Biochemist: This site on a bacterial Nudix hydrolase domain-containing protein mixes greasy side chains with charged ones, many of them on loops. How does a minibinder cover the first kind while accommodating the second?

The target sequence: MLLRVPIKHCKNCGTAVVYRIPDDGDTRERAICPACHTVHYENPLNVVGTIPVLGERVLLCKRNIEPRWGKWTLPAGFMELNETTAQGAARETDEEAGAEYEMEGLFAVISVVRVGQVHLFYRARLLSDKFDPGHETIEARLFTEEEIPWDEIAFRTVREALTHYFEDRRRGSFDRVHQLDIV

The starting binder: SNYTKAEQRKIVDEFMAELERKFNAGELTWEDVLHKAEDFFDELKGVFGKALAEDLLEYFWEEYDAFKWQGKSLEDLVDALRIVLEGLAKQ

A model of the two together, with the target as the first chain:
């Protein structure tokens, strides 16, 4: 992971941890508490979002938060406990855009290996062009493919998702889930 | 790049020393560190090459959000920047 800071202290008892391979057949170094023997695992984060579309136009949200303040993105955020990936994608769309839509299928799974993240984007069919963006969004706006301000898209994952979306649209079918690896 | 490895290391060391000095003085917010890092990664296009610098910036933007989400500290972010930048200068 590119920006990694080692775990420093045990979450159970506060003792400074050591990094070693556990004696249980594990193959990777883990942060292990020498006092209470707790093994601390680190796992990728999941980001969930949608590609909301009305006719030939995609909804983008202008970011009102850092990083990339003022740049355009798809509605997305970190998945939370007690929800499915589709539920999380819907929640982020509701929070960021306040759109009226129907969820469709999973469109893309993007492994962002160096930052330990998995990004999942669902297709969503907008039911109107009315939006009520939340505090994290300056503006929600519809763009045709030709109107998309590619140089002002906030993240590589969003550019990849949009590029593949319009490729499938030109092909005339959404019959596959894109598996994309950013290594 | 028209920079020697020693020059690359010096550029990284000077940036990190100043950033850490300001951090230790309590002078930086999260947004201050973000913007200083963005400016420095843009400068690195001329030091380590455009492709590498742009990749690092893209990954930094994703990790910045992740650090805040995970409840990591601003010190953790500054420490992570040193680890990355020293890794670049290490050859």
């Amino acid at each position: 992971m590119l920006l990694r800071v080692p775990i420093k202290h045990c979450k159970n008892c506060g003792t400074a941890v050591v990094y070693r391979i556990p004696d249980d057949g594990d193959t990777r170094e883990r942060a292990i508490c020498p006092a209470c023997h707790t093994v601390h695992y680190e796992n990728p984060l999941n980001v969930v979002g949608t590609i909301p579309v009305l006719g030939e136009r995609v909804l983008l949200c202008k970011r009102n938060i850092e990083p990339r303040w003022g740049k355009w993105t798809l509605p997305a955020g970190f998945m939370e406990l007690n929800e499915t990936t589709a539920q999380g994608a819907a929640r982020e769309t509701d929070e960021e855009a306040g759109a009226e839509y129907e969820m469709e299928g999973l469109f893309a799974v993007i492994s962002v290996v160096r930052v330990g993240q998995v990004h999942l984007f669902y297709r969503a069919r907008l039911l109107s062009d009315k939006f009520d963006p939340g505090h994290e969004t300056i503006e929600a706006r519809l763009f045709t493919e030709e109107e998309i301000p590619w140089d002002e898209i906030a993240f590589r994952t969003v550019r990849e998702a949009l590029t593949h979306y319009f490729e499938d649209r030109r092909r005339g079918s959404f019959d596959r889930v894109h598996q994309l690896d950013i290594v | 790049s028209n920079y020697t490895k020693a020059e690359q290391r010096k550029i990284v060391d000077e940036f990190m020393a100043e950033l850490e000095r300001k951090f230790n003085a309590g002078e930086l917010t999260w947004e201050d560190v973000l913007h200083k890092a963005e400016d420095f990664f843009d400068e690195l296009k001329g030091v380590f090459g455009k492709a590498l610098a742009e990749d690092l910036l893209e990954y930094f933007w994703e990790e910045y959000d992740a650090f805040k989400w995970q409840g990591k500290s601003l010190e953790d972010l500054v420490d992570a920047l040193r680890i990355v930048l020293e890794g670049l200068a290490k050859q």

Structural biologist: We can compare each mutant with its parent, the best design so far. All structures and outcomes here are computed, not measured.

Biochemist: What does Glu62→Tyr in the binder do to binding?

Structural biologist: Predicted binding becomes stronger. On helix 3, glutamate touches target Val115 and hydrogen bonds through its backbone to Gln117. Tyrosine keeps both, reaches target Val112, His119 and Phe155, and hydrogen bonds to Thr157. A ring with a polar tip seems to suit this partly greasy pocket, outweighing losses that include binder Glu58's salt bridge to target Arg159. This becomes the parent.

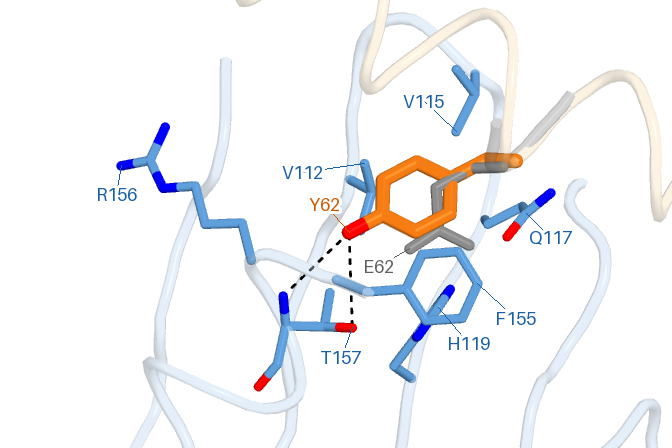
Glu62→Tyr, with the old side chain gray, the new one orange, and target residues including Val112, His119, Phe155 and Thr157 blue. These views use one predicted model apiece and draw its polar contacts as dashes; only those that persist from model to model count as bonds in the text.

Biochemist: Can I order Leu34→Ala without losing binding?

Structural biologist: No, binding is predicted to drop. Leucine on helix 2 lies against target Glu66 and Pro67, while alanine reaches only Glu66. Uncovering the proline's nonpolar ring is the likely cost, so leucine stays.

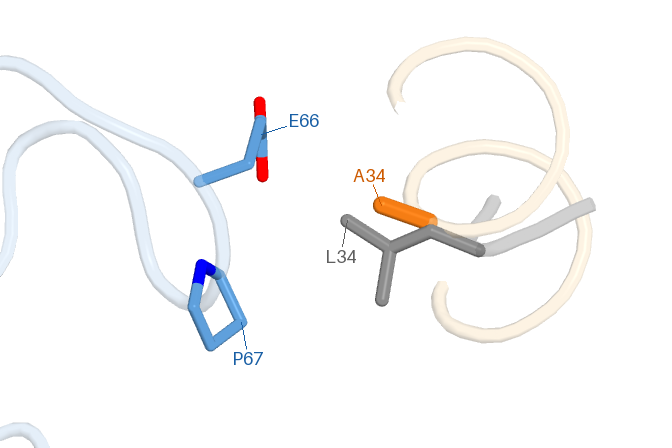
Leu34→Ala beside target Glu66 and Pro67.

Biochemist: Quick check on Trp61→Gln/Leu81→Ile: gain, loss, or wash?

Structural biologist: A predicted loss. Position 61 on helix 3 meets target Pro67 and Arg68 either way, and position 81 on helix 4 has no lasting target contact. Glutamine may be a poor substitute for a broad aromatic face, but isoleucine could also disturb the binder's fold. Neither is kept.

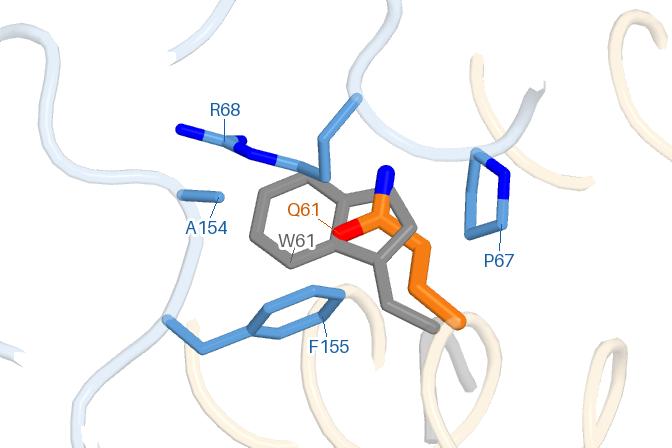
Trp61→Gln with target Pro67, Arg68, Ala154 and Phe155.

Biochemist: What follows from Trp61→Tyr/Asp65→Glu?

Structural biologist: Modelled binding is essentially unchanged. Tyrosine retains the contacts with target Pro67 and Arg68, and the longer acid at 65, a helical turn along, adds a salt bridge to target Arg63. The mutations could be individually neutral or could offset each other. The parent stays.

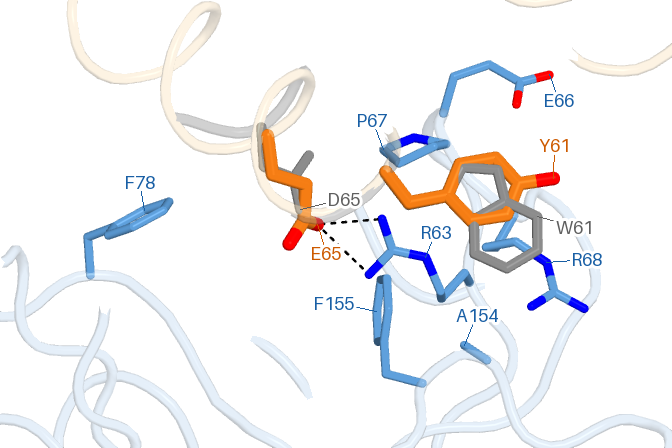
Trp61→Tyr/Asp65→Glu near target Arg63, Pro67, Arg68 and Phe78.

Biochemist: Is Leu56→Phe safe to order?

Structural biologist: Yes, predicted binding improves. Leucine on helix 3 makes no consistent target contact, whereas phenylalanine reaches Leu3 on the target's N-terminal loop. Elsewhere, binder Glu58 regains its bridge to target Arg159, and binder Lys68 hydrogen bonds to the backbone of target Glu66. The larger ring may help directly or by settling the surrounding interface. Phe56 joins Tyr62 in the parent.

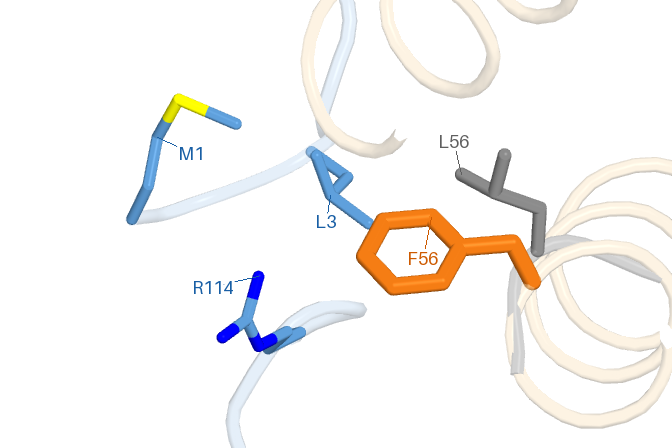
Leu56→Phe with target Met1, Leu3 and Arg114.

Biochemist: Gain, loss, or wash for Asp65→Glu/Ile83→Lys?

Structural biologist: A computed wash. Glu65 again adds a bridge to target Arg63. On helix 4, isoleucine contacts target Leu3 and Val5, while lysine contacts Leu3 and Arg4. Pairing charges means stripping away some water, which may explain why neither mutant carrying Glu65 comes out ahead. The parent is retained.

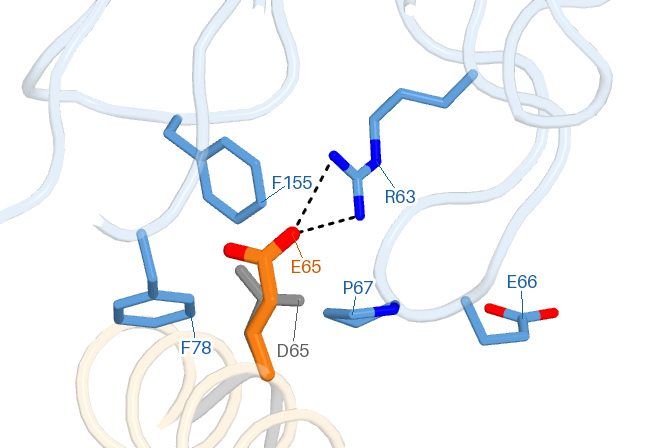
Asp65→Glu near target Arg63, Pro67 and Phe78.

Biochemist: What consequence does Glu31→Asp have?

Structural biologist: None to speak of in the prediction. Either acid on helix 2 only grazes target Glu66, and shortening the side chain leaves its charge the same. Glu31 stays.

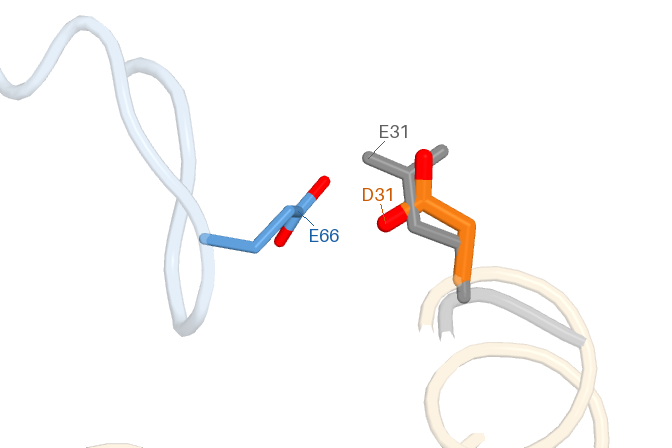
Glu31→Asp beside target Glu66.

Biochemist: Could I use Glu75→Arg without worrying?

Structural biologist: Yes, binding is expected to hold steady. Reversing a charge near target Lys8 might seem consequential, but this helix 4 position hardly reaches the lysine with either side chain. The parent keeps glutamate.

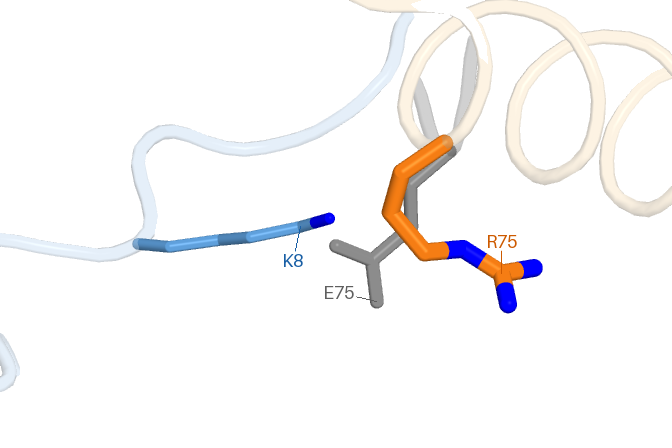
Glu75→Arg beside target Lys8.

Biochemist: Where does Phe56→Asp/Ala66→Glu land: up, down, or level?

Structural biologist: Down, by prediction. Asp56 trades contact with target Leu3 for a salt bridge to Arg114. On the same helix, Glu66 keeps alanine's contact with target Phe78, touches Leu45, bridges to Arg4 and hydrogen bonds to Gln117. Meanwhile binder Trp69 loses target Phe78. Placing acids among greasy residues plausibly costs more than the new pairs repay, though neither mutation can be blamed alone. Both are dropped.

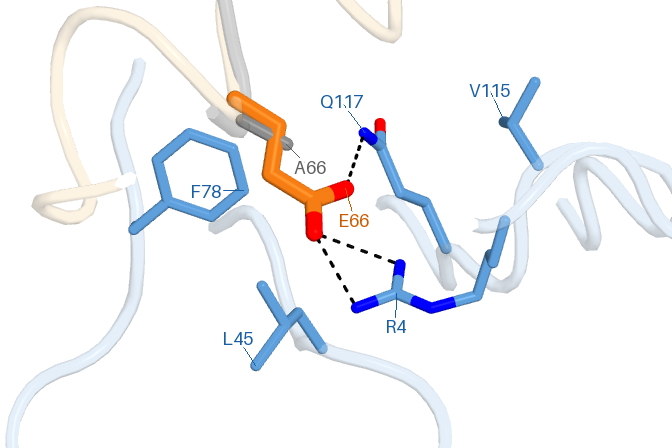
Ala66→Glu with target Arg4, Leu45, Phe78 and Gln117.

Biochemist: How does Phe56→Tyr/Ala89→Leu affect binding?

Structural biologist: Predicted binding stays about the same. Tyrosine preserves the ring's contact with target Leu3 and adds a hydrogen bond to Arg114, with no evident net benefit. Position 89 on helix 4 has no persistent target contact before or after. The parent stands.

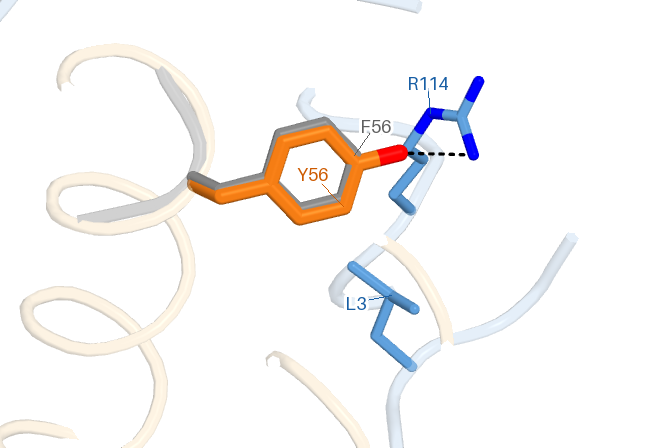
Phe56→Tyr with target Leu3 and Arg114.

Biochemist: Can I introduce Gly87→Ser and keep binding?

Structural biologist: Yes, modelled binding holds. Glycine on helix 4 brushes target Met1 and Leu3, and serine brushes Leu3 and Arg114. Binder Phe56 loses its contact with target Leu3 here, so that contact alone may not explain the ring's benefit. Gly87 remains.

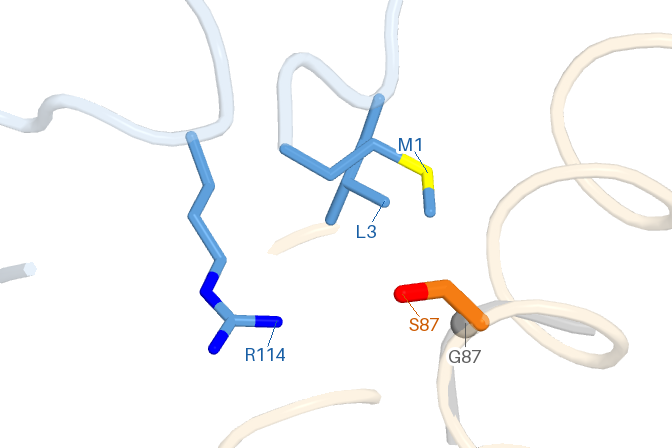
Gly87→Ser near target Met1, Leu3 and Arg114.

Biochemist: And Glu58→Asp: gain, loss, or wash?

Structural biologist: A predicted wash. Glutamate on helix 3 rests against target Phe155 and Arg156, hydrogen bonds to the latter's backbone and bridges to Arg159. The shorter aspartate only skims that region, but binder Asp55 gains a bridge to target Arg156, perhaps compensating. Glu58 stays.

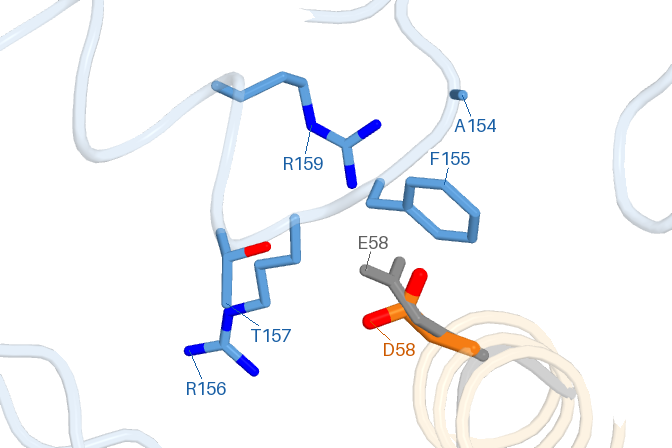
Glu58→Asp with target Phe155, Arg156 and Arg159.

Biochemist: What happens with Trp69→Met?

Structural biologist: Computed binding is about the same. Tryptophan on helix 3 leans on target Phe78, and methionine reaches both Phe78 and Leu45. A flexible nonpolar chain apparently serves these strand residues as well as a ring does. The parent keeps tryptophan.

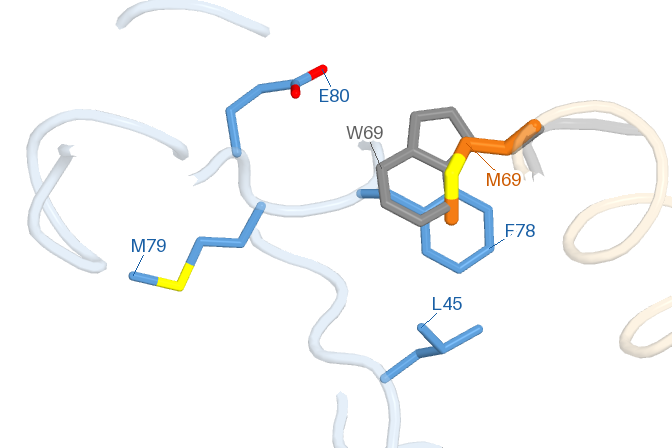
Trp69→Met with target Leu45, Phe78, Met79 and Glu80.

Biochemist: Would Glu75→Asn be a safe order?

Structural biologist: Yes, binding is predicted to hold. The neutral amide, like the acid, has only glancing contact with target Lys8. Negative, positive and neutral side chains all fare alike here, and the parent is unchanged.

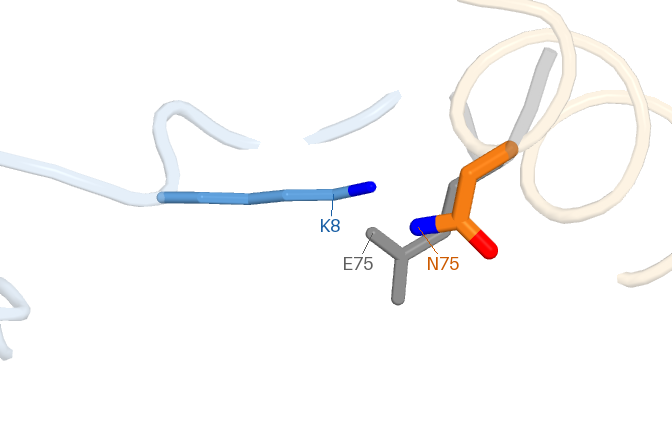
Glu75→Asn beside target Lys8.

Biochemist: Quick check on Asp55→Glu/Phe67→Leu: gain, loss, or wash?

Structural biologist: A predicted gain. Both sit on helix 3. Glu55 just reaches target Val183, where aspartate has no regular contact, and Leu67 meets target Val5 as phenylalanine does. Binder Glu63 shifts from target Val115 to Arg4, while binder Tyr59 loses its hydrogen bond to the backbone of target Val183. These contacts don't clearly explain the gain, and neither mutation is tested alone. Both are carried forward.

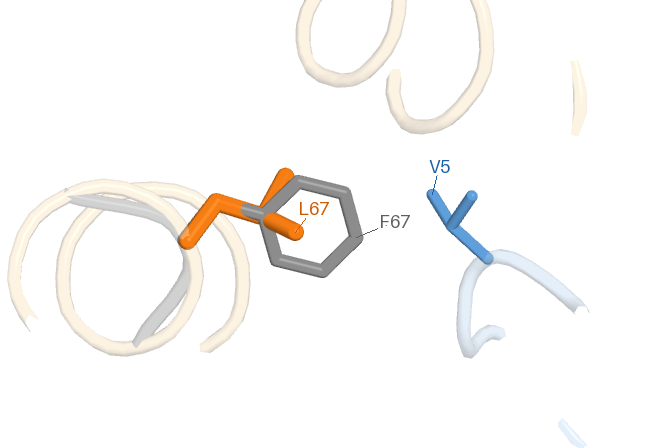
Phe67→Leu beside target Val5.

Biochemist: Which design comes out best overall?

Structural biologist: The one carrying Asp55→Glu/Leu56→Phe/Glu62→Tyr/Phe67→Leu. Its predicted binding is far better than the starting design's, and its interface is modelled with confidence.

Its sequence: SNYTKAEQRKIVDEFMAELERKFNAGELTWEDVLHKAEDFFDELKGVFGKALAEEFLEYFWYEYDALKWQGKSLEDLVDALRIVLEGLAKQ

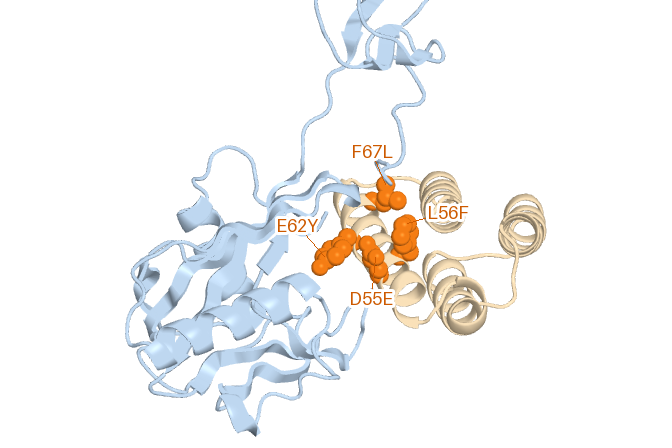
The whole final complex, with the target pale blue, the binder pale orange, and side chains that differ from the start as orange spheres.

Biochemist: So what does this target want from a binder?

Structural biologist: The predictions favor an interface carried by helix 3, with tyrosine at 62 filling the pocket around target Val112, Phe155 and Thr157. They favor an aromatic ring at 56, near target Leu3, and probably another at 61, against target Pro67 and Arg68. From helix 2, leucine at 34 covers that proline better than alanine does. Binder Glu55 and Leu67 are favored as a pair, and position 69 accepts tryptophan or methionine against target Phe78.

On helix 4, Ile83 covers target Leu3 and Val5, and binder Asp76 and Asp79 pair with target Lys8, although those acids are never varied. Peripheral positions 31, 75 and 87 tolerate the substitutions tried. The predictions argue against trimming position 34, against pairing Gln61 with Ile81, and against placing acids at 56 and 66 together. Extra salt bridges alone are no reliable sign of better predicted binding, especially when they replace nonpolar contact.